Client: The target is a bacterial type II toxin-antitoxin system HicB family antitoxin: MRSDLEYYMKLEYPCEITPLPPELGRGYEACIPQLGRYAFVATGKTVEEALQNLEIRKKKLFEKYLDEGIEIPEPKLEKPQSYSGKFALRMPVELHKELAEGAKASRMSLNSYLIYLLTKYHGREVYLRQFERILRRVENLERKLIREFD
The starting minibinder is: GKLDKKIKKKLVKKMVEVALAKPSTYKARLALFKFRKAAKKARKDLKDDGDDDDEIDALDDLVDRFAIIMAQFERKGSDDIDELVEDIKALL

Predicted structure:
């Protein structure tokens, strides 16, 4: 086994195990969410078999990643958390003053004013990203159409 | 490594169905199950017909290419499903 492959195969990636209903073949599905739920996935009649098959799948894909120069990310020890909607925010005193004055002028609490601004400007950022993707999609379609008429 | 166009089109269609399904949903698991079943049947049919190892290797490569596309899409955190579908269709 290659030394770089051996290094990554020894790393421990968190796995998810899901029992499968009869219409999906019964048994268990094992996957590595960080690396890709559709790619790093295997099944087995037992949890042990599913994990063994996942190990085989992982080795095969890591070999291809290394052969093609695709980066293999190292394990993240923390899973995505549910969000309470609460957090602590610290800011420069001058910004705090400006936001408090803006909230007062708008007849809103500081908290409501901040939610309003974040929703407005976060939404604009999402739209700008979507426009950039749409433009790239249009450019790709244009290239395809030119090739088809050549 | 030439895989029969009929087999390739059938599998790519099922790959697109996987890509359109929301991760961790029943629909995604069903789509993935159907894809695996179709790939396994295609591999068995090629083996039973006495086709050479090159066509079986091409099938295995197609399945692996799909896996890499999906993994990279998920890793990047992209929500551009149209781009994902185009990358999958390019396997044809």

Consultant: Every structure and binding change discussed here comes from computational prediction, and none is measured.

Client: Does mutating the binder from Y to R at position 26 make it stick better?

Consultant: Yes, predicted binding improves. Y26, in the second helix, hydrogen-bonds to target E23 and rests against E23 and L24, whereas the arginine finds no lasting partner in this model. The contacts don't explain the gain, though a positive charge near acidic E23 may help. This mutant becomes the parent sequence.

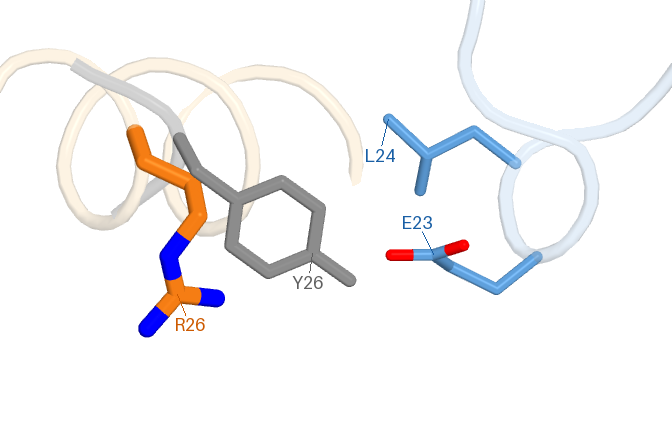
Y to R at position 26 beside target E23 and L24, with the old side chain gray, the new one orange and target residues blue. These views use one predicted model apiece and draw its polar contacts as dashes; the discussion ignores those that don't recur across predictions.

Client: If E to S at position 74 is the only difference from the parent sequence, does binding stay the same?

Consultant: No, it is predicted to fall sharply. E74, in the third helix, lies against the target's G36, R37 and Y38 loop and hydrogen-bonds to the backbone of R37 and Y38. With serine, the binder cannot be placed reliably. Glutamate's reach and hydrogen-bond acceptors probably anchor it to this loop.

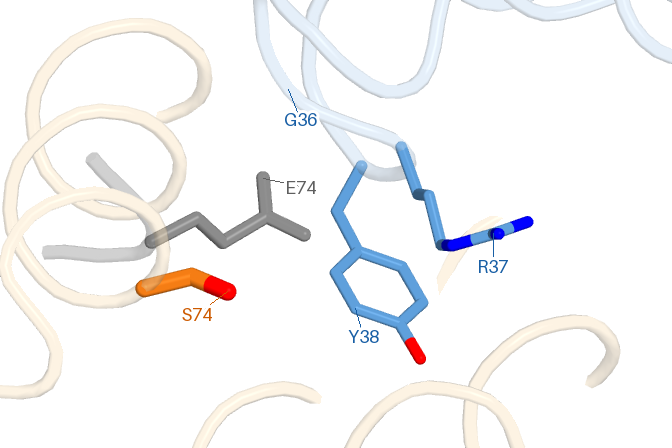
E to S at position 74, overlaid on the parent pose, with target G36, R37 and Y38.

Client: Does the mutant with Q to L at position 72 hold on more tightly?

Consultant: Seemingly not; its predicted grip loosens. Q72 only grazes target I70. Leucine packs against it, but the binder shifts and its own I68 loses that same partner. The new hydrophobic contact may come at a neighbor's expense.

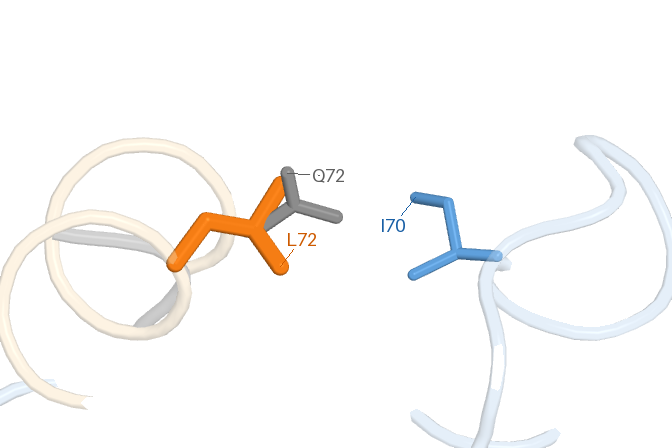
Q to L at position 72 beside target I70.

Client: What follows from L to F at position 30 with L to V at position 32?

Consultant: Decline, and a steep one in the prediction. Phenylalanine extends position 30's contact from target L24 to P21 and E23, while valine keeps position 32 on target Y38. However, the binder shifts, separating its A67 from target L61 and its I68 from target I70. Neither mutation can be blamed individually.

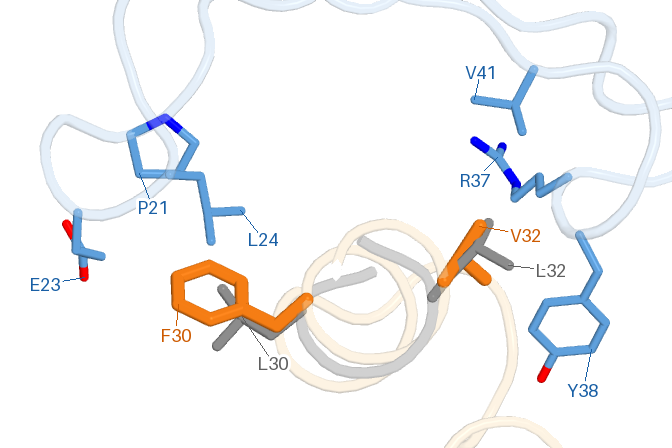
L to F at position 30 and L to V at position 32, with target P21, E23, L24, R37, Y38 and V41.

Client: Does A to L at position 28 improve binding?

Consultant: No, predicted binding is much worse. Both side chains touch target Y38, but with leucine the binder moves, and its A67 and I68 again lose target L61 and I70. There is probably room for only a small side chain against that ring.

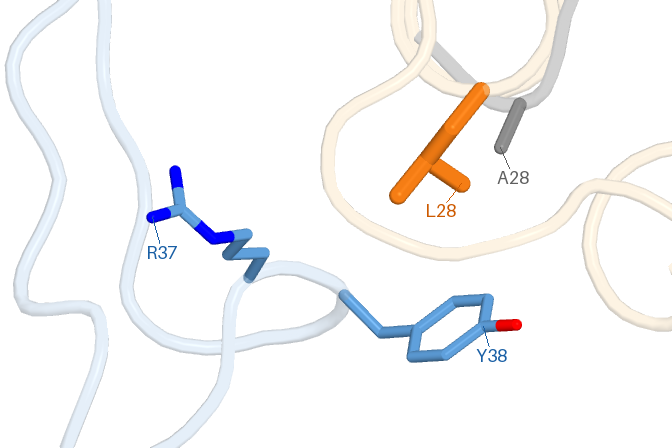
A to L at position 28 near target R37 and Y38.

Client: With L to H at position 32 and R to M at position 36, is binding unchanged?

Consultant: No, it is predicted to increase. Histidine keeps leucine's packing on target Y38 and adds a hydrogen bond to its backbone. R36 only brushes target V41, A42 and T43, and methionine makes no persistent contact. The new bond is a plausible cause, but the mutations are not separated. Both join the parent sequence.

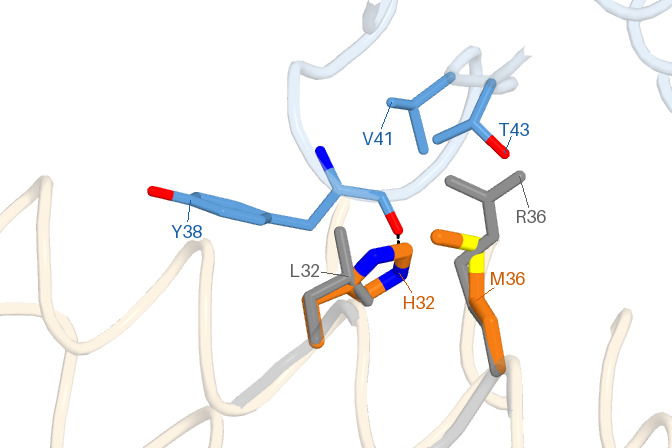
L to H at position 32 and R to M at position 36, with target Y38, V41 and T43.

Client: Does K to W at position 89 tighten the hold?

Consultant: Seemingly not; the modelled grip stays similar. Neither residue at this fourth-helix position engages the target consistently, so the lysine stays.

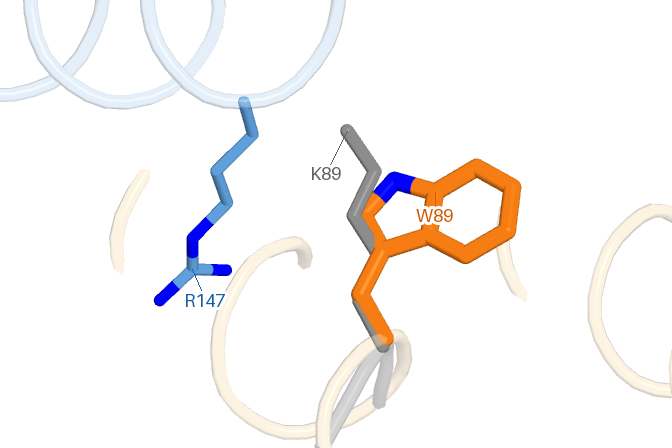
K to W at position 89, shown with target R147.

Client: What verdict describes the effect of D to Q at position 64?

Consultant: Decline, predicted to be large. Binder D64 forms salt bridges with target R57 and K60 and packs against K60, L61 and K64. Glutamine touches K64 and hydrogen-bonds to the K60 backbone, but loses both bridges. This basic patch appears to need a negative charge.

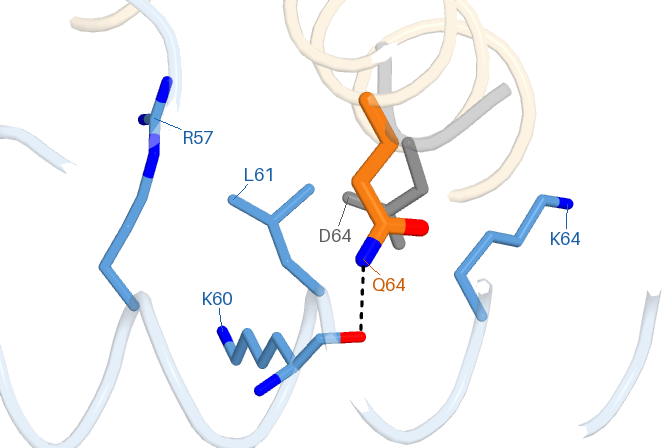
D to Q at position 64 among target R57, K60, L61 and K64.

Client: Do A to G at position 28 and I to L at position 68 make the binder stick better?

Consultant: No, computed binding is far worse. Without alanine's methyl group, position 28 hardly reaches target Y38. Isoleucine 68 touches target K64, Y65 and I70, while leucine retains only Y65. Either loss of packing could be responsible, and glycine may also weaken the helix.

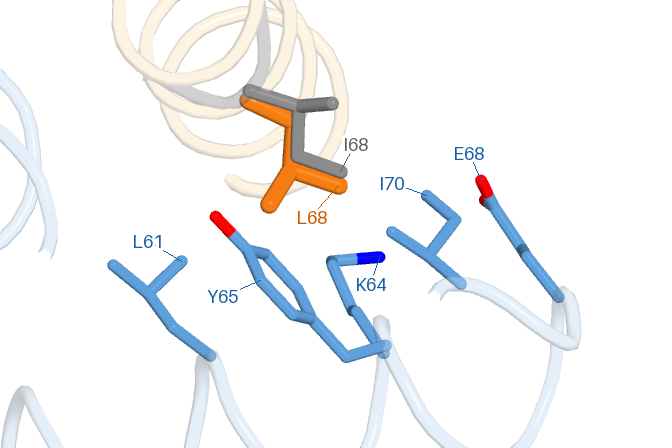
I to L at position 68, with target L61, K64, Y65, E68 and I70.

Client: With L to H at position 20 and H to F at position 32, does binding remain the same?

Consultant: Yes, roughly, by the prediction. Binder position 20, in the first helix, has no regular partner either way. Phenylalanine 32 gives up the hydrogen bond to target Y38 but packs on both Y38 and V41, which may compensate. The parent sequence is unchanged.

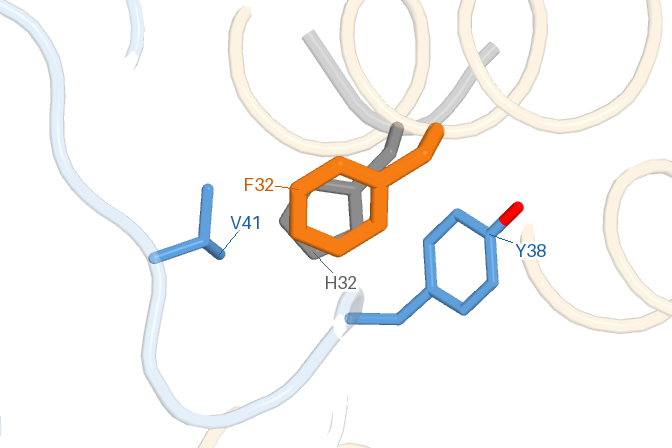
H to F at position 32 beside target Y38 and V41.

Client: Does H to F at position 32 with R to Q at position 65 give a tighter hold?

Consultant: Seemingly not; the predicted grip weakens. Phenylalanine makes the same trade as before. Binder R65 forms a salt bridge with target E68, despite sitting near positive K64, and glutamine contacts neither. Since the previous mutant tolerates phenylalanine, the lost bridge is the likelier cause, though it is not isolated.

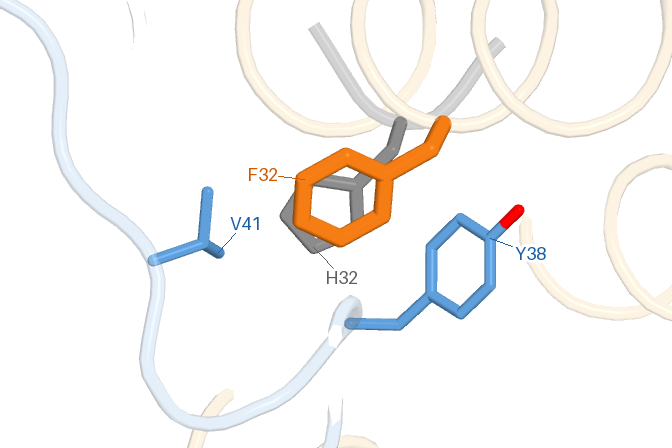
H to F at position 32, with target Y38 and V41.

Client: What does L to I at position 30 do to binding?

Consultant: Improvement, as modelled. Leucine touches only target L24, while isoleucine also reaches P21 and E23. Phenylalanine reaches them too, in a mutant that fares badly, so the compact, branched shape may matter more than the added contacts. Isoleucine enters the parent sequence.

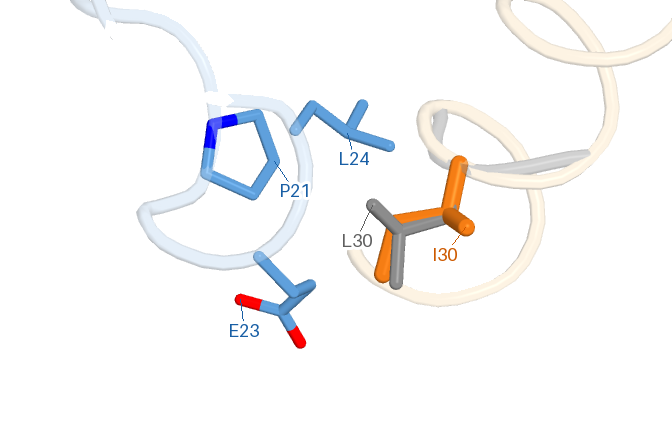
L to I at position 30 against target P21, E23 and L24.

Client: Does E to Y at position 74 strengthen binding?

Consultant: No, predicted binding is much weaker. Tyrosine keeps none of glutamate's packing on target G36 and R37 or its backbone hydrogen bonds to R37 and Y38. Neither a small nor a large hydroxyl-bearing residue seems able to replace the carboxylate.

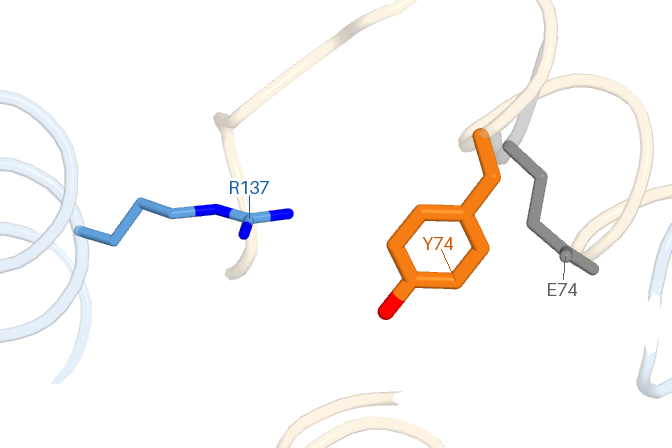
E to Y at position 74, shown with target R137.

Client: If D to R at position 64 and E to R at position 74 are the only changes, does binding stay level?

Consultant: No, the prediction drops steeply and gives no reliable binding arrangement. Aspartate's bridges to target R57 and K60 and glutamate's bonds to the R37 and Y38 backbone both depend on acidic groups. Arginines would probably be repelled by these basic surroundings, though their separate effects are unknown.

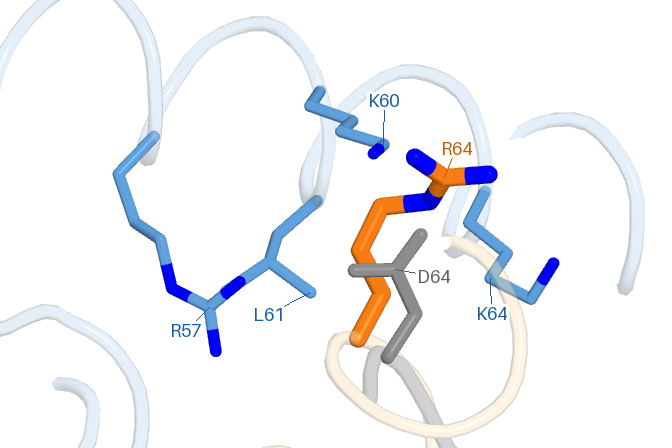
D to R at position 64, overlaid on the parent pose, with target R57, K60, L61 and K64.

Client: Does the mutant with I to D at position 30 and A to V at position 71 grip more tightly?

Consultant: Seemingly not; its computed grip loosens. Aspartate gives up isoleucine's packing and only skims target L24. Position 71 stays in faint contact with target L35, G36, A39 and Y65. Binder R26 also loses the salt bridge it has with target E23 in the current parent sequence. An acid probably suits this partly hydrophobic, partly acidic patch poorly, but valine may contribute.

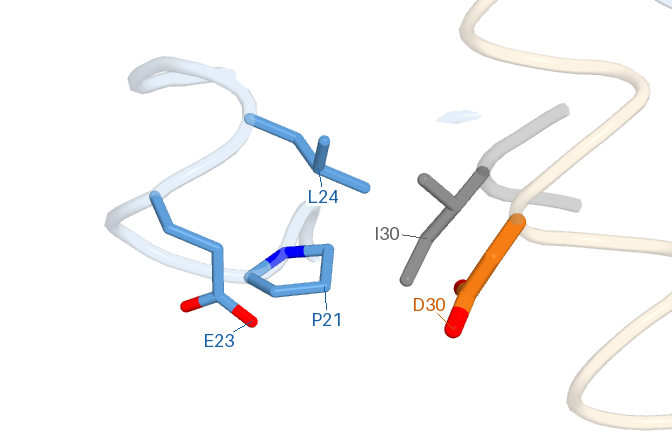
I to D at position 30 near target P21, E23 and L24.

Client: What is the effect of I to V at position 30?

Consultant: None, or little that the prediction detects. Valine keeps target L24 and loses P21 and E23, so those extra contacts seem dispensable. Branching close to the backbone, which valine shares with isoleucine, may be what counts. Isoleucine stays.

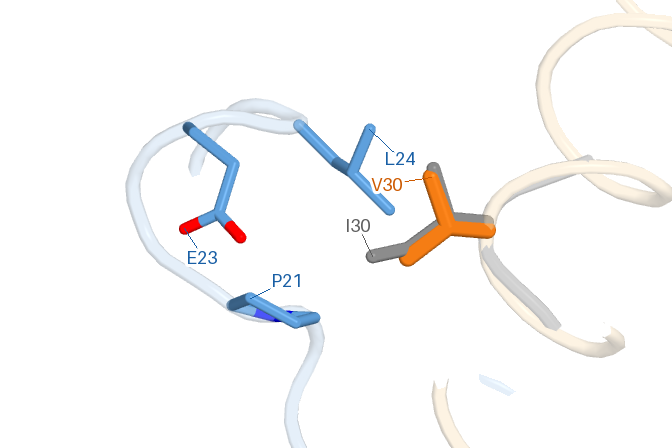
I to V at position 30, with target P21, E23 and L24.

Client: Does A to Y at position 28 make the binder stick better?

Consultant: No, it is predicted to bind far worse. Tyrosine still touches target Y38 and adds a hydrogen bond to the R37 backbone, but binder I30 loses target P21 and L24, and binder H32 loses its packing on Y38. As with leucine, bulk here seems to disturb other contacts.

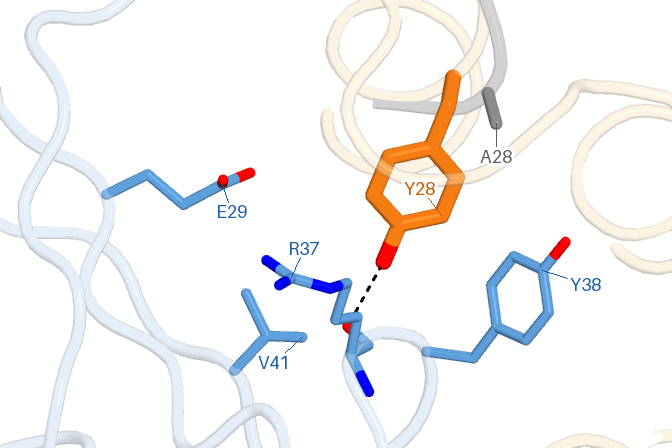
A to Y at position 28 among target E29, R37, Y38 and V41.

Client: With only R to A at position 29, does binding remain the same?

Consultant: No, predicted binding decreases. Binder R29 forms a salt bridge with target E29, hydrogen-bonds to the P19 backbone and lies against T18 and P21. Alanine merely grazes target E29 and Y38, so both length and charge probably matter.

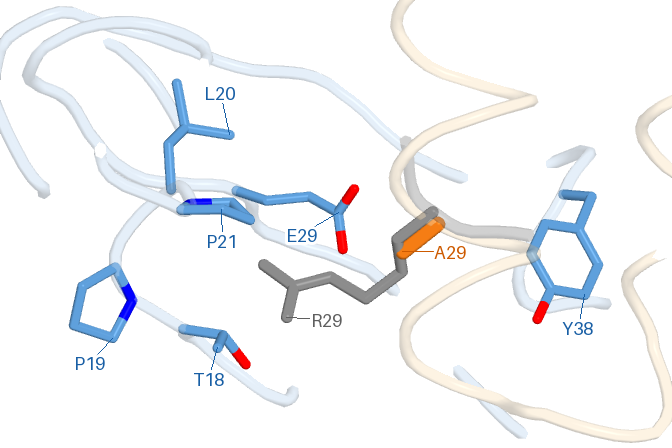
R to A at position 29, with target T18, P19, L20, P21, E29 and Y38.

Client: Which design is best overall?

Consultant: The one combining Y to R at position 26, L to I at position 30, L to H at position 32 and R to M at position 36. It is predicted to bind far better than the starting design, with a confidently modelled interface: GKLDKKIKKKLVKKMVEVALAKPSTRKARIAHFKFMKAAKKARKDLKDDGDDDDEIDALDDLVDRFAIIMAQFERKGSDDIDELVEDIKALL

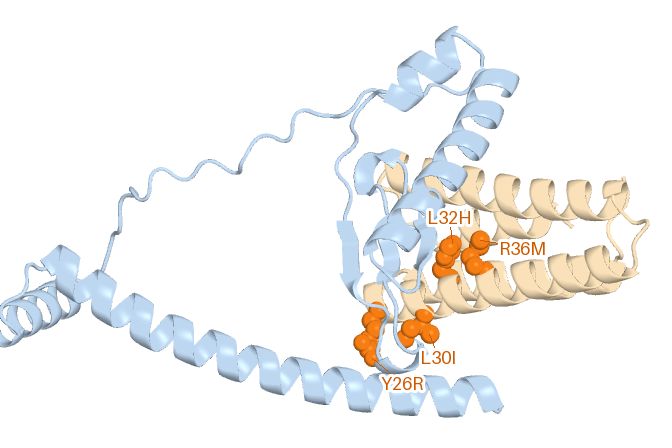
The final complex, with the target pale blue, the binder pale orange and side chains that differ from the start as orange spheres.

Client: What does this target want from a binder?

Consultant: The predictions favor an interface carried by the binder's second and third helices. On the third, they favor glutamate at 74 for the target's R37 and Y38 backbone, and aspartate at 64 for target R57 and K60. With less direct evidence, they support isoleucine at 68 against target Y65 and I70, and arginine at 65 for target E68.

On the second helix, they favor arginine at 26 and 29, facing target E23 and E29, and isoleucine or valine at 30 against target L24. Target Y38 is best met by a small alanine at 28 and a ring at 32, either histidine or apparently phenylalanine.

They disfavor replacing the acids at 64 and 74, adding bulk at 28, shortening 29 and putting leucine at 72. An extra contact is expected to be of little use if it displaces the ones around it.